Mutations in a nanobody designed against an Enterobacter FimD/PapC C-terminal domain

Target, a FimD/PapC C-terminal domain-containing protein: MGYRQIATRAGNDIAGILRTPAGTPPLGAIVHLLESDQQIGMVADEGHVWLGAVEPEQQFRVTWGDNQQCRFSLPSHLENSMQLILPCQ

Starting nanobody: QVQLQESGGGLVQAGGSLRLSCAASGRTDSIYAVGWFRQAPGKEREFVAAISWSRGSTNYADSVKGRFTISRDNAKNTVYLQMNSLKPEDTAVYYCAAFVRTSSGGTDQYWGQGTQVTVSS

Predicted starting complex, target first:
């Protein structure tokens, strides 16, 4: 089923700013959980992301354009509503 | 909750144009971006275009740049995708998706049911 409304949440909710060596992923880049490849969000202006139900040290892949991607991981300590600068390499 | 309804799909000859609409209703005050995506049979869903809710910034997949334009009408809570110079490879089901900030700082996603675009040669 490709049409999901609101899911039950567990884990932490995090605001992040993704940084690549070239700047940020563009608006519309898609954030995937690395393990499952589930799409969990979209990069907004200036690399901003809002990630729900995430856990410490969880890993992600961000994709855009023709075959462009980067990966990032969350730190070992998370608190709800924490804002993080997240290197995406 | 946010509900999305796409419309405007159809059959069109190559070189033609269509305008898709994505009407949002419900709790729309926390939308931060809307995107258009498409999925052709046997292929993975791919990004087409996005527009930010706060600034109206846009971005496009390389394959549609210069041909497609995303826009929004704030008064109607509607996002449009103007598709010009259509090619057979643009044939797909087109979906809009709204990305909504939750009060705790996460994201909820809401997806429309899709509208078929078929471009004949």
């Amino acid at each position: 089923m490709g049409y999901r409304q609101i899911a039950t949440r567990a884990g932490n909710d995090i605001a992040g700013i993704l940084r690549t060596p070239a700047g940020t992923p563009p608006l519309g880049a898609i954030v995937h959980l690395l393990e499952s490849d589930q799409q969990i969000g979209m990069v907004a202006d200036e690399g901003h992301v809002w990630l729900g139900a995430v856990e410490p040290e969880q890993q992600f892949r961000v994709t855009w354009g023709d075959n462009q991607q980067c990966r990032f991981s969350l730190p070992s300590h998370l608190e709800n509503s924490m804002q993080l600068i997240l290197p995406c390499q | 909750q946010v509900q999305l309804q796409e419309s405007g799909g159809g059959l069109v000859q190559a070189g033609g144009s269509l305008r898709l609409s994505c009407a949002a209703s419900g709790r729309t005050d926390s939308i931060y971006a809307v995107g258009w995506f498409r999925q052709a049979p046997g292929k993975e869903r791919e990004f087409v275009a996005a527009i930010s809710w706060s600034r109206g910034s846009t971005n496009y997949a390389d394959s549609v740049k210069g041909r497609f334009t995303i826009s929004r009408d704030n008064a109607k809570n509607t996002v449009y995708l103007q598709m010009n110079s259509l090619k057979p490879e643009d044939t797909a089901v087109y979906y809009c998706a709204a990305f909504v900030r939750t009060s705790s700082g996460g994201t909820d996603q809401y997806w429309g049911q899709g509208t078929q675009v078929t471009v004949s040669s």

The site spans strands and loops of the target, including hydrophobic Leu27, Ile30, Met42 and Trp50 and acidic Asp13, Asp45 and Glu46. Numbering is sequential along each chain, with no antibody scheme applied. All structures, and all effects on binding, are computed rather than measured. Each mutant is built on and compared with the reference, the best nanobody so far.

Mutating threonine 58 to isoleucine and arginine 101 to asparagine sharply lowers predicted affinity, and no reliable pose emerges. Thr58 only grazes the target's Leu27, whereas Arg101 lies against its Trp50. The shorter asparagine may miss that ring, but neither mutation is tested alone.

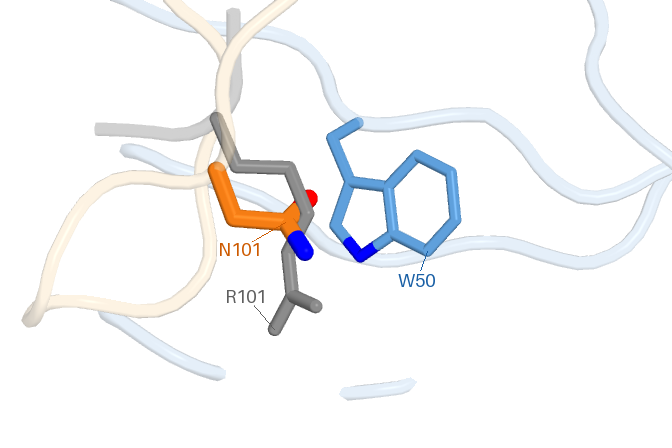
Arginine 101 to asparagine beside the target's Trp50, with the old side chain gray, the new one orange and target residues blue. Each close-up shows one of several predicted models, with close polar atoms joined by dashes; the description keeps to bonds found in a majority of the models.

With phenylalanine 99 to tyrosine and serine 104 to arginine, predicted affinity rises. Tyr99 keeps the packing on the target's Gly41 and Met42. Arg104 turns a hydrogen bond with the target's Asp13 into a salt bridge, which may outweigh a hydrogen bond lost by nanobody Arg45. The pair enters the reference with the credit unassigned.

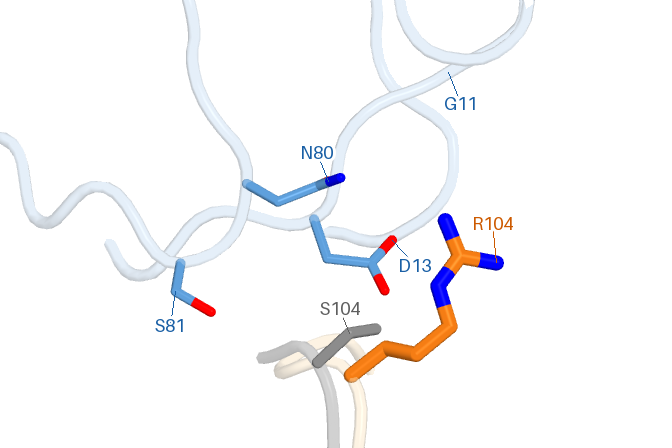
Serine 104 to arginine near the target's Gly11, Asp13 and Asn80.

Arginine 55 to glycine, tyrosine 99 to phenylalanine and threonine 107 to isoleucine make the modelled interaction far weaker and its geometry uncertain. Glycine cannot keep Arg55's salt bridge with the target's Glu46, and isoleucine lacks a hydroxyl to bond with the target's Trp50 backbone. Either loss could matter.

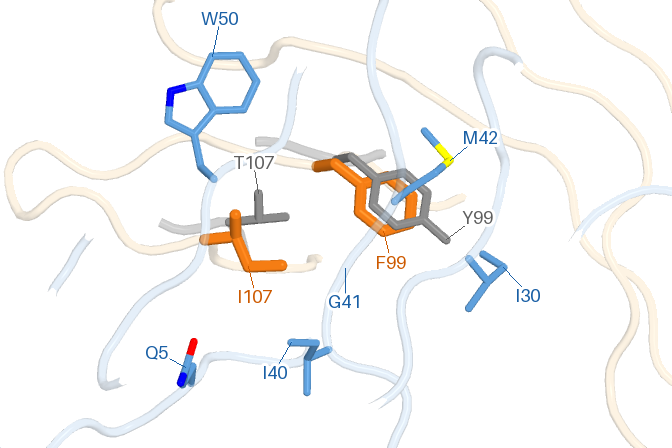
Threonine 107 to isoleucine and tyrosine 99 to phenylalanine, with the target's Gly41, Met42 and Trp50.

Serine 52 to aspartate strengthens the modelled interaction and is kept. Like serine, Asp52 packs on the target's Leu27, but it now hydrogen-bonds to the backbone of the target's Asp45. Nanobody Arg55 gains a salt bridge with Asp45, which may offset the closeness of the two negative charges.

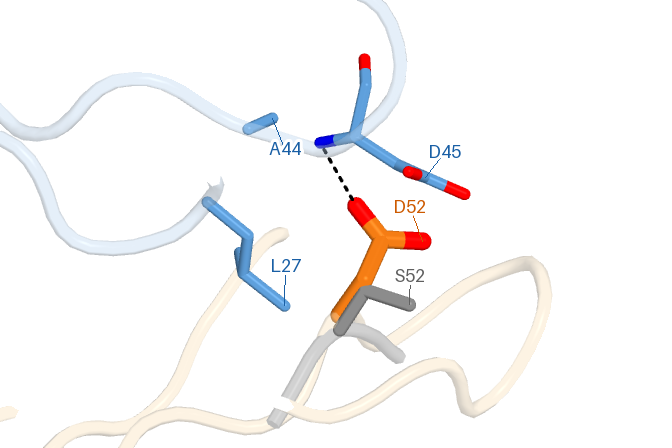
Serine 52 to aspartate beside the target's Leu27, Ala44 and Asp45.

When tyrosine 32 changes to leucine, predicted affinity falls steeply and the complex cannot be placed with confidence. Tyr32 packs on the target's Ala44 and Trp50 and hydrogen-bonds to its Met42 backbone. Leucine has neither ring nor hydroxyl, suggesting that hydrophobicity alone is insufficient here.

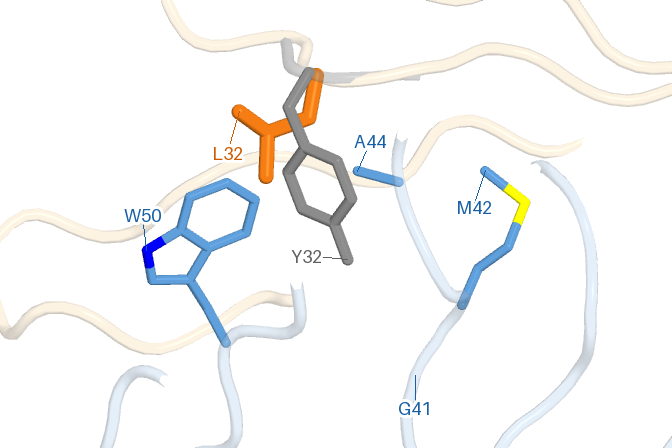
Tyrosine 32 to leucine near the target's Met42, Ala44 and Trp50.

Combining threonine 58 to valine, tyrosine 99 to tryptophan and threonine 107 to tyrosine greatly weakens predicted binding, leaving no dependable model. Tyr99 and Thr107 both rest on the target's Gly41, so two larger side chains may crowd that spot, though the cause is not isolated.

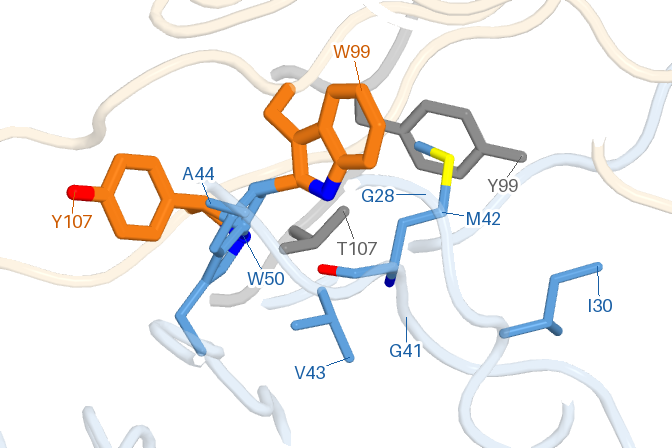
Tyrosine 99 to tryptophan and threonine 107 to tyrosine, with the target's Gly41, Met42 and Trp50.

Alanine 50 to leucine brings a large fall in predicted affinity and an unresolved pose. The alanine methyl fits against the target's Leu27 and Met42, where there is probably no room for a bigger group.

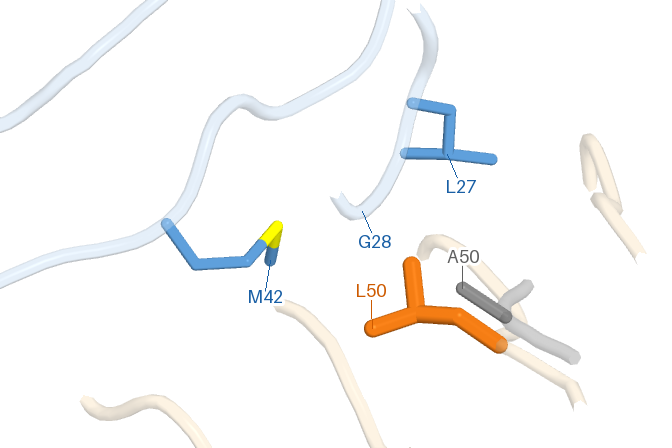
Alanine 50 to leucine beside the target's Leu27, Gly28 and Met42.

With aspartate 52 to tyrosine, tyrosine 99 to phenylalanine and threonine 102 to valine, the modelled interaction gets much weaker and has no trustworthy pose. Thr102 makes no lasting contact, and the starting design accommodates Phe99. Suspicion therefore falls on a bulky ring replacing Asp52 against the target's Leu27 and Asp45.

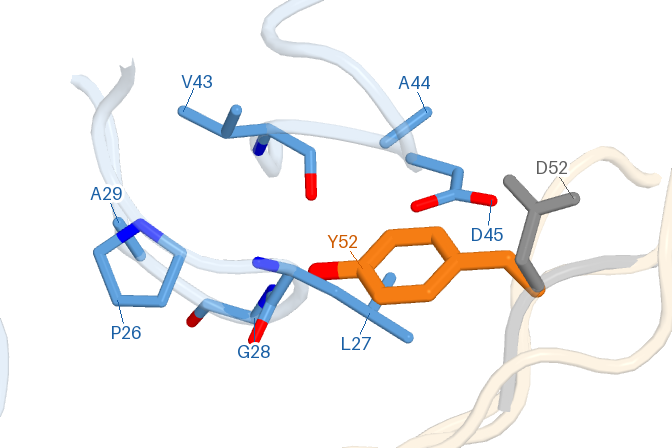
Aspartate 52 to tyrosine, overlaid on the reference pose near the target's Leu27 and Asp45.

Changing alanine 50 to threonine lowers predicted affinity drastically, again without a credible complex. Even this modest, branched side chain appears to fit poorly against the target's Leu27 and Met42, consistent with the leucine result.

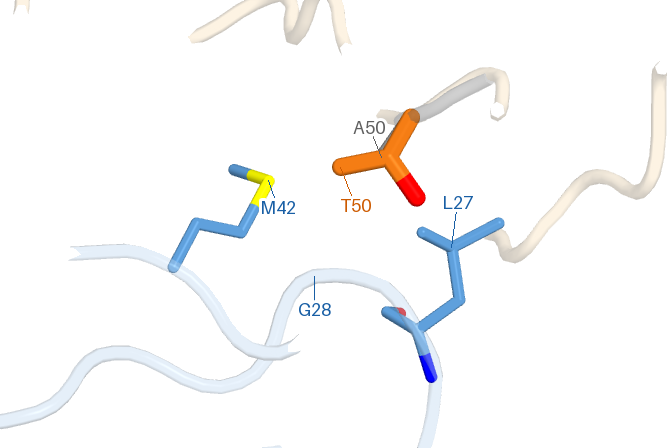
Alanine 50 to threonine, overlaid on the reference pose near the target's Leu27 and Met42.

After tyrosine 32 to aspartate, isoleucine 51 to leucine and aspartate 52 to glutamate, predicted binding is far weaker and the pose is in doubt. Losing the Tyr32 ring from the target's Ala44 and Trp50 could suffice, given the earlier leucine substitution. Glu52 might also bring its charge closer to the target's Asp45.

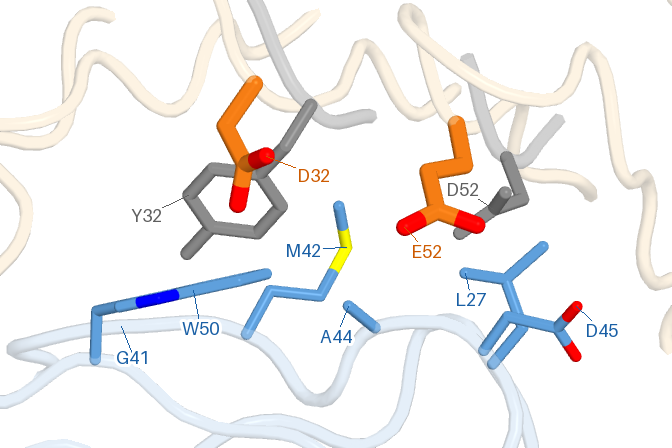
Aspartate 52 to glutamate and tyrosine 32 to aspartate, with the target's Leu27, Asp45 and Trp50.

Isoleucine 51 to arginine weakens the modelled interaction. Both side chains only brush the target's Leu27, so the contacts do not explain the loss.

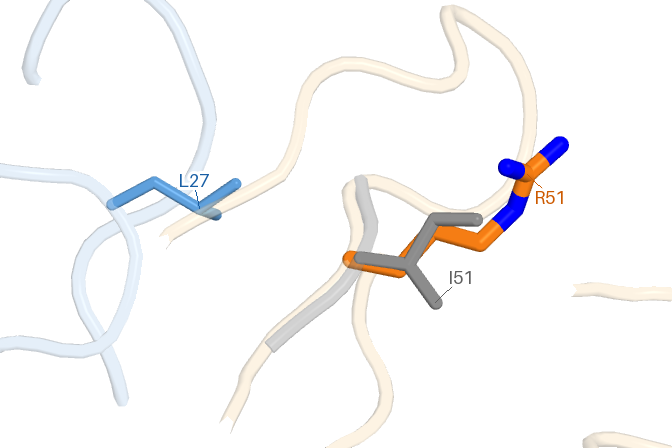
Isoleucine 51 to arginine near the target's Leu27.

For glycine 35 to glutamate with arginine 104 to glutamate, predicted affinity falls. Glu104 replaces the salt bridge to the target's Asp13 with a like charge. Glu35 packs on the target's Gly28 and Met42, while nanobody Phe47 and Phe37 lose those respective contacts and Tyr32 loses its Met42 hydrogen bond. Repulsion and crowding may both contribute.

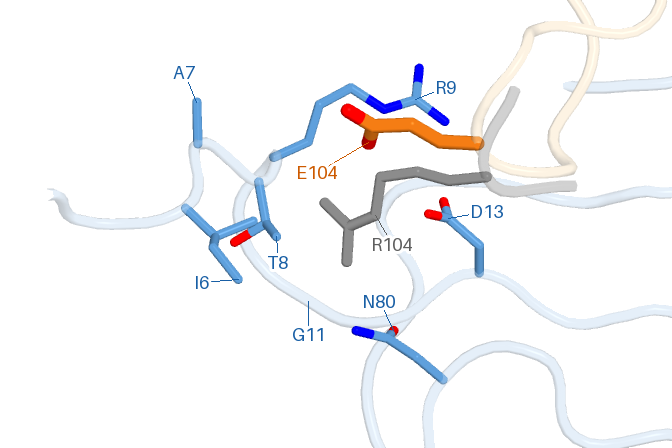
Arginine 104 to glutamate near the target's Arg9, Gly11 and Asp13.

Arginine 104 to lysine leaves predicted affinity essentially unchanged, and the reference keeps arginine. Lysine hardly reaches the target's Asp13, and nanobody Arg55 loses its salt bridge with the target's Asp45. Neither bridge therefore seems essential.

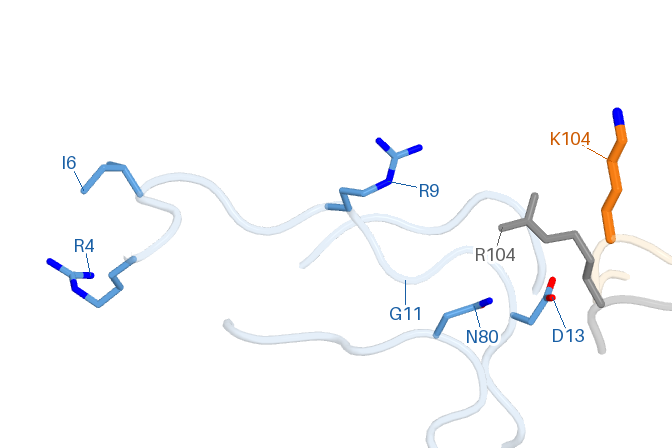
Arginine 104 to lysine near the target's Arg9, Gly11 and Asp13.

Aspartate 52 to tryptophan, threonine 102 to tyrosine and arginine 104 to asparagine weaken the modelled interaction severely, and no convincing pose remains. Tryptophan may be too large beside the target's Leu27 and Asp45, and asparagine offers no charge to its Asp13. The separate effects are unknown.

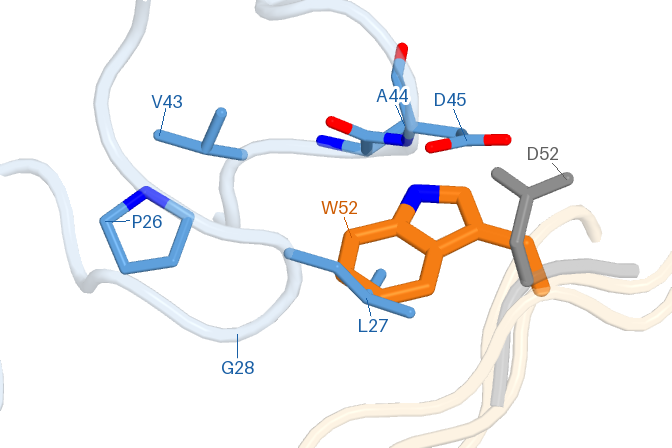
Aspartate 52 to tryptophan, overlaid on the reference pose near the target's Leu27 and Asp45.

Glycine 105 to proline raises predicted affinity and joins the reference. The pose shifts, and this position's faint contacts move from the target's Asp13, Ile14, Trp50 and Leu51 to its Ile6 and Thr8. Nanobody Gln109 regains a hydrogen bond to the target's Gln39 backbone, while Thr107 loses its bond to Trp50. Replacing flexible glycine may favor a better-fitting CDR3 conformation.

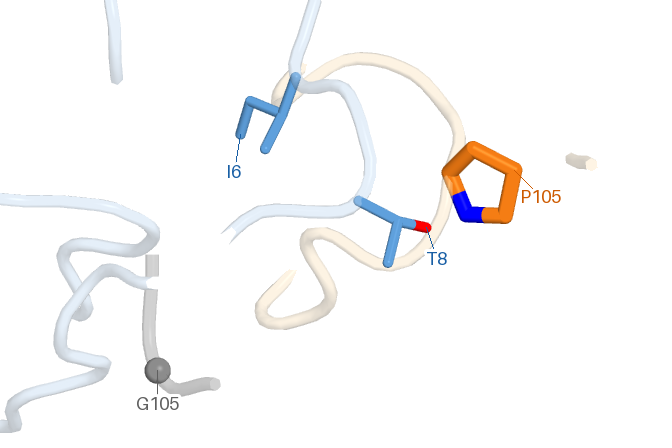
Glycine 105 to proline near the target's Ile6 and Thr8, with the old nanobody overlaid on the new pose.

With threonine 102 to glutamate, proline 105 to isoleucine and threonine 107 to lysine, the modelled interaction gets stronger, and all three are carried forward. The new residues only skim the target's Asp13, Thr8 and Arg9, respectively, and Thr107's packing on its Tyr3 and Gln5 disappears. The benefit may be indirect: nanobody Tyr32 gains a hydrogen bond to the target's Trp50 backbone, Ser103 gains one to Arg9, and Ser57 packs on Asp45.

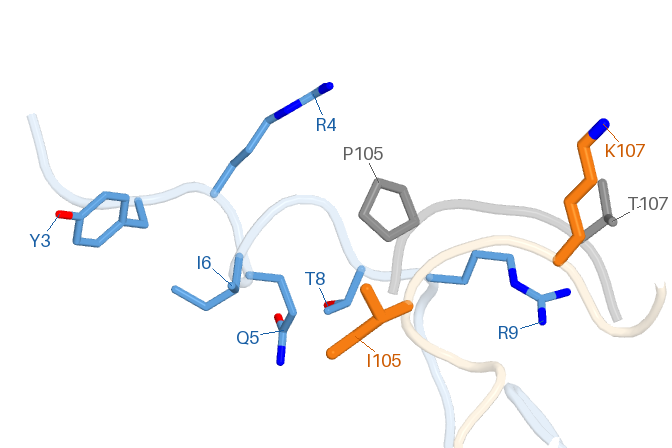
Proline 105 to isoleucine and threonine 107 to lysine, with the target's Tyr3, Gln5, Thr8 and Arg9.

Glutamine 109 to aspartate causes a large drop in predicted affinity. Gln109 hydrogen-bonds to the target's Gln39 backbone, whereas the shorter aspartate, with no side-chain donor, holds no stable contact. Nanobody Tyr32 also loses its bond to the target's Trp50, and Ser103 its bonds to Arg9 and Gly52, suggesting that Gln109 helps position the loop.

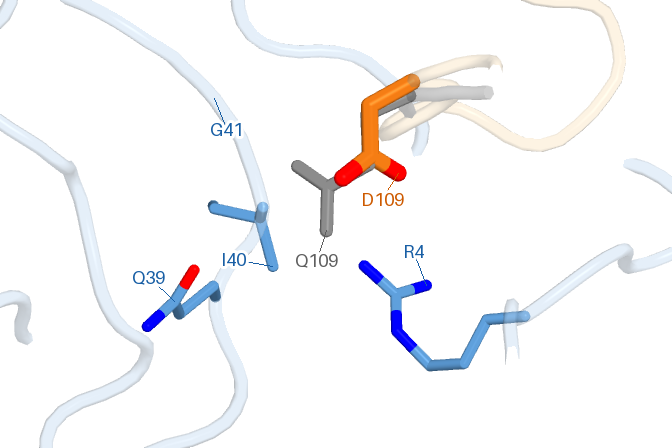
Glutamine 109 to aspartate near the target's Gln39, Ile40 and Gly41.

The best design carries Asp52, Tyr99, Glu102, Arg104, Ile105 and Lys107, and has a confidently modelled interface and much higher predicted affinity than the start: QVQLQESGGGLVQAGGSLRLSCAASGRTDSIYAVGWFRQAPGKEREFVAAIDWSRGSTNYADSVKGRFTISRDNAKNTVYLQMNSLKPEDTAVYYCAAYVRESRIGKDQYWGQGTQVTVSS

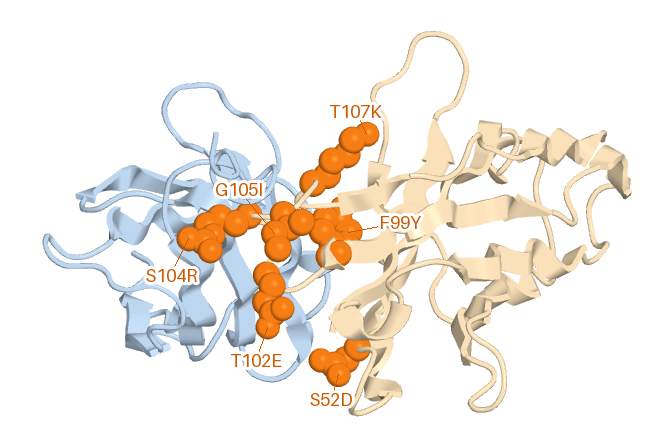
The final complex, with the target pale blue, the nanobody pale orange and side chains that differ from the start as orange spheres.

The predictions favor a close-fitting core: tyrosine at nanobody position 32 against the target's Ala44 and Trp50, and alanine at 50 against its Leu27 and Met42. Phe37, Tyr99 and Arg101 complete this packing, though their individual contributions are untested. At the target's Asp45 and Glu46, the preferred arrangement is a short aspartate at 52 that bonds to backbone, accompanied by Arg55.

In CDR3, the predictions favor Gln109 as a hydrogen-bonding anchor, a residue other than glycine at 105, and arginine or lysine at 104. In the best design, Arg104 packs and hydrogen-bonds around the target's Asp13 without a salt bridge, while nanobody Ser103, Gly106 and Asp108 engage the target's Arg9. Single mutations argue against enlarging Ala50, replacing the Tyr32 ring, or placing arginine at 51 or aspartate at 109. Bulky residues at 52, tryptophan at 99 and glutamate at 35 or 104 also look unfavorable, although that evidence comes only from combined mutations.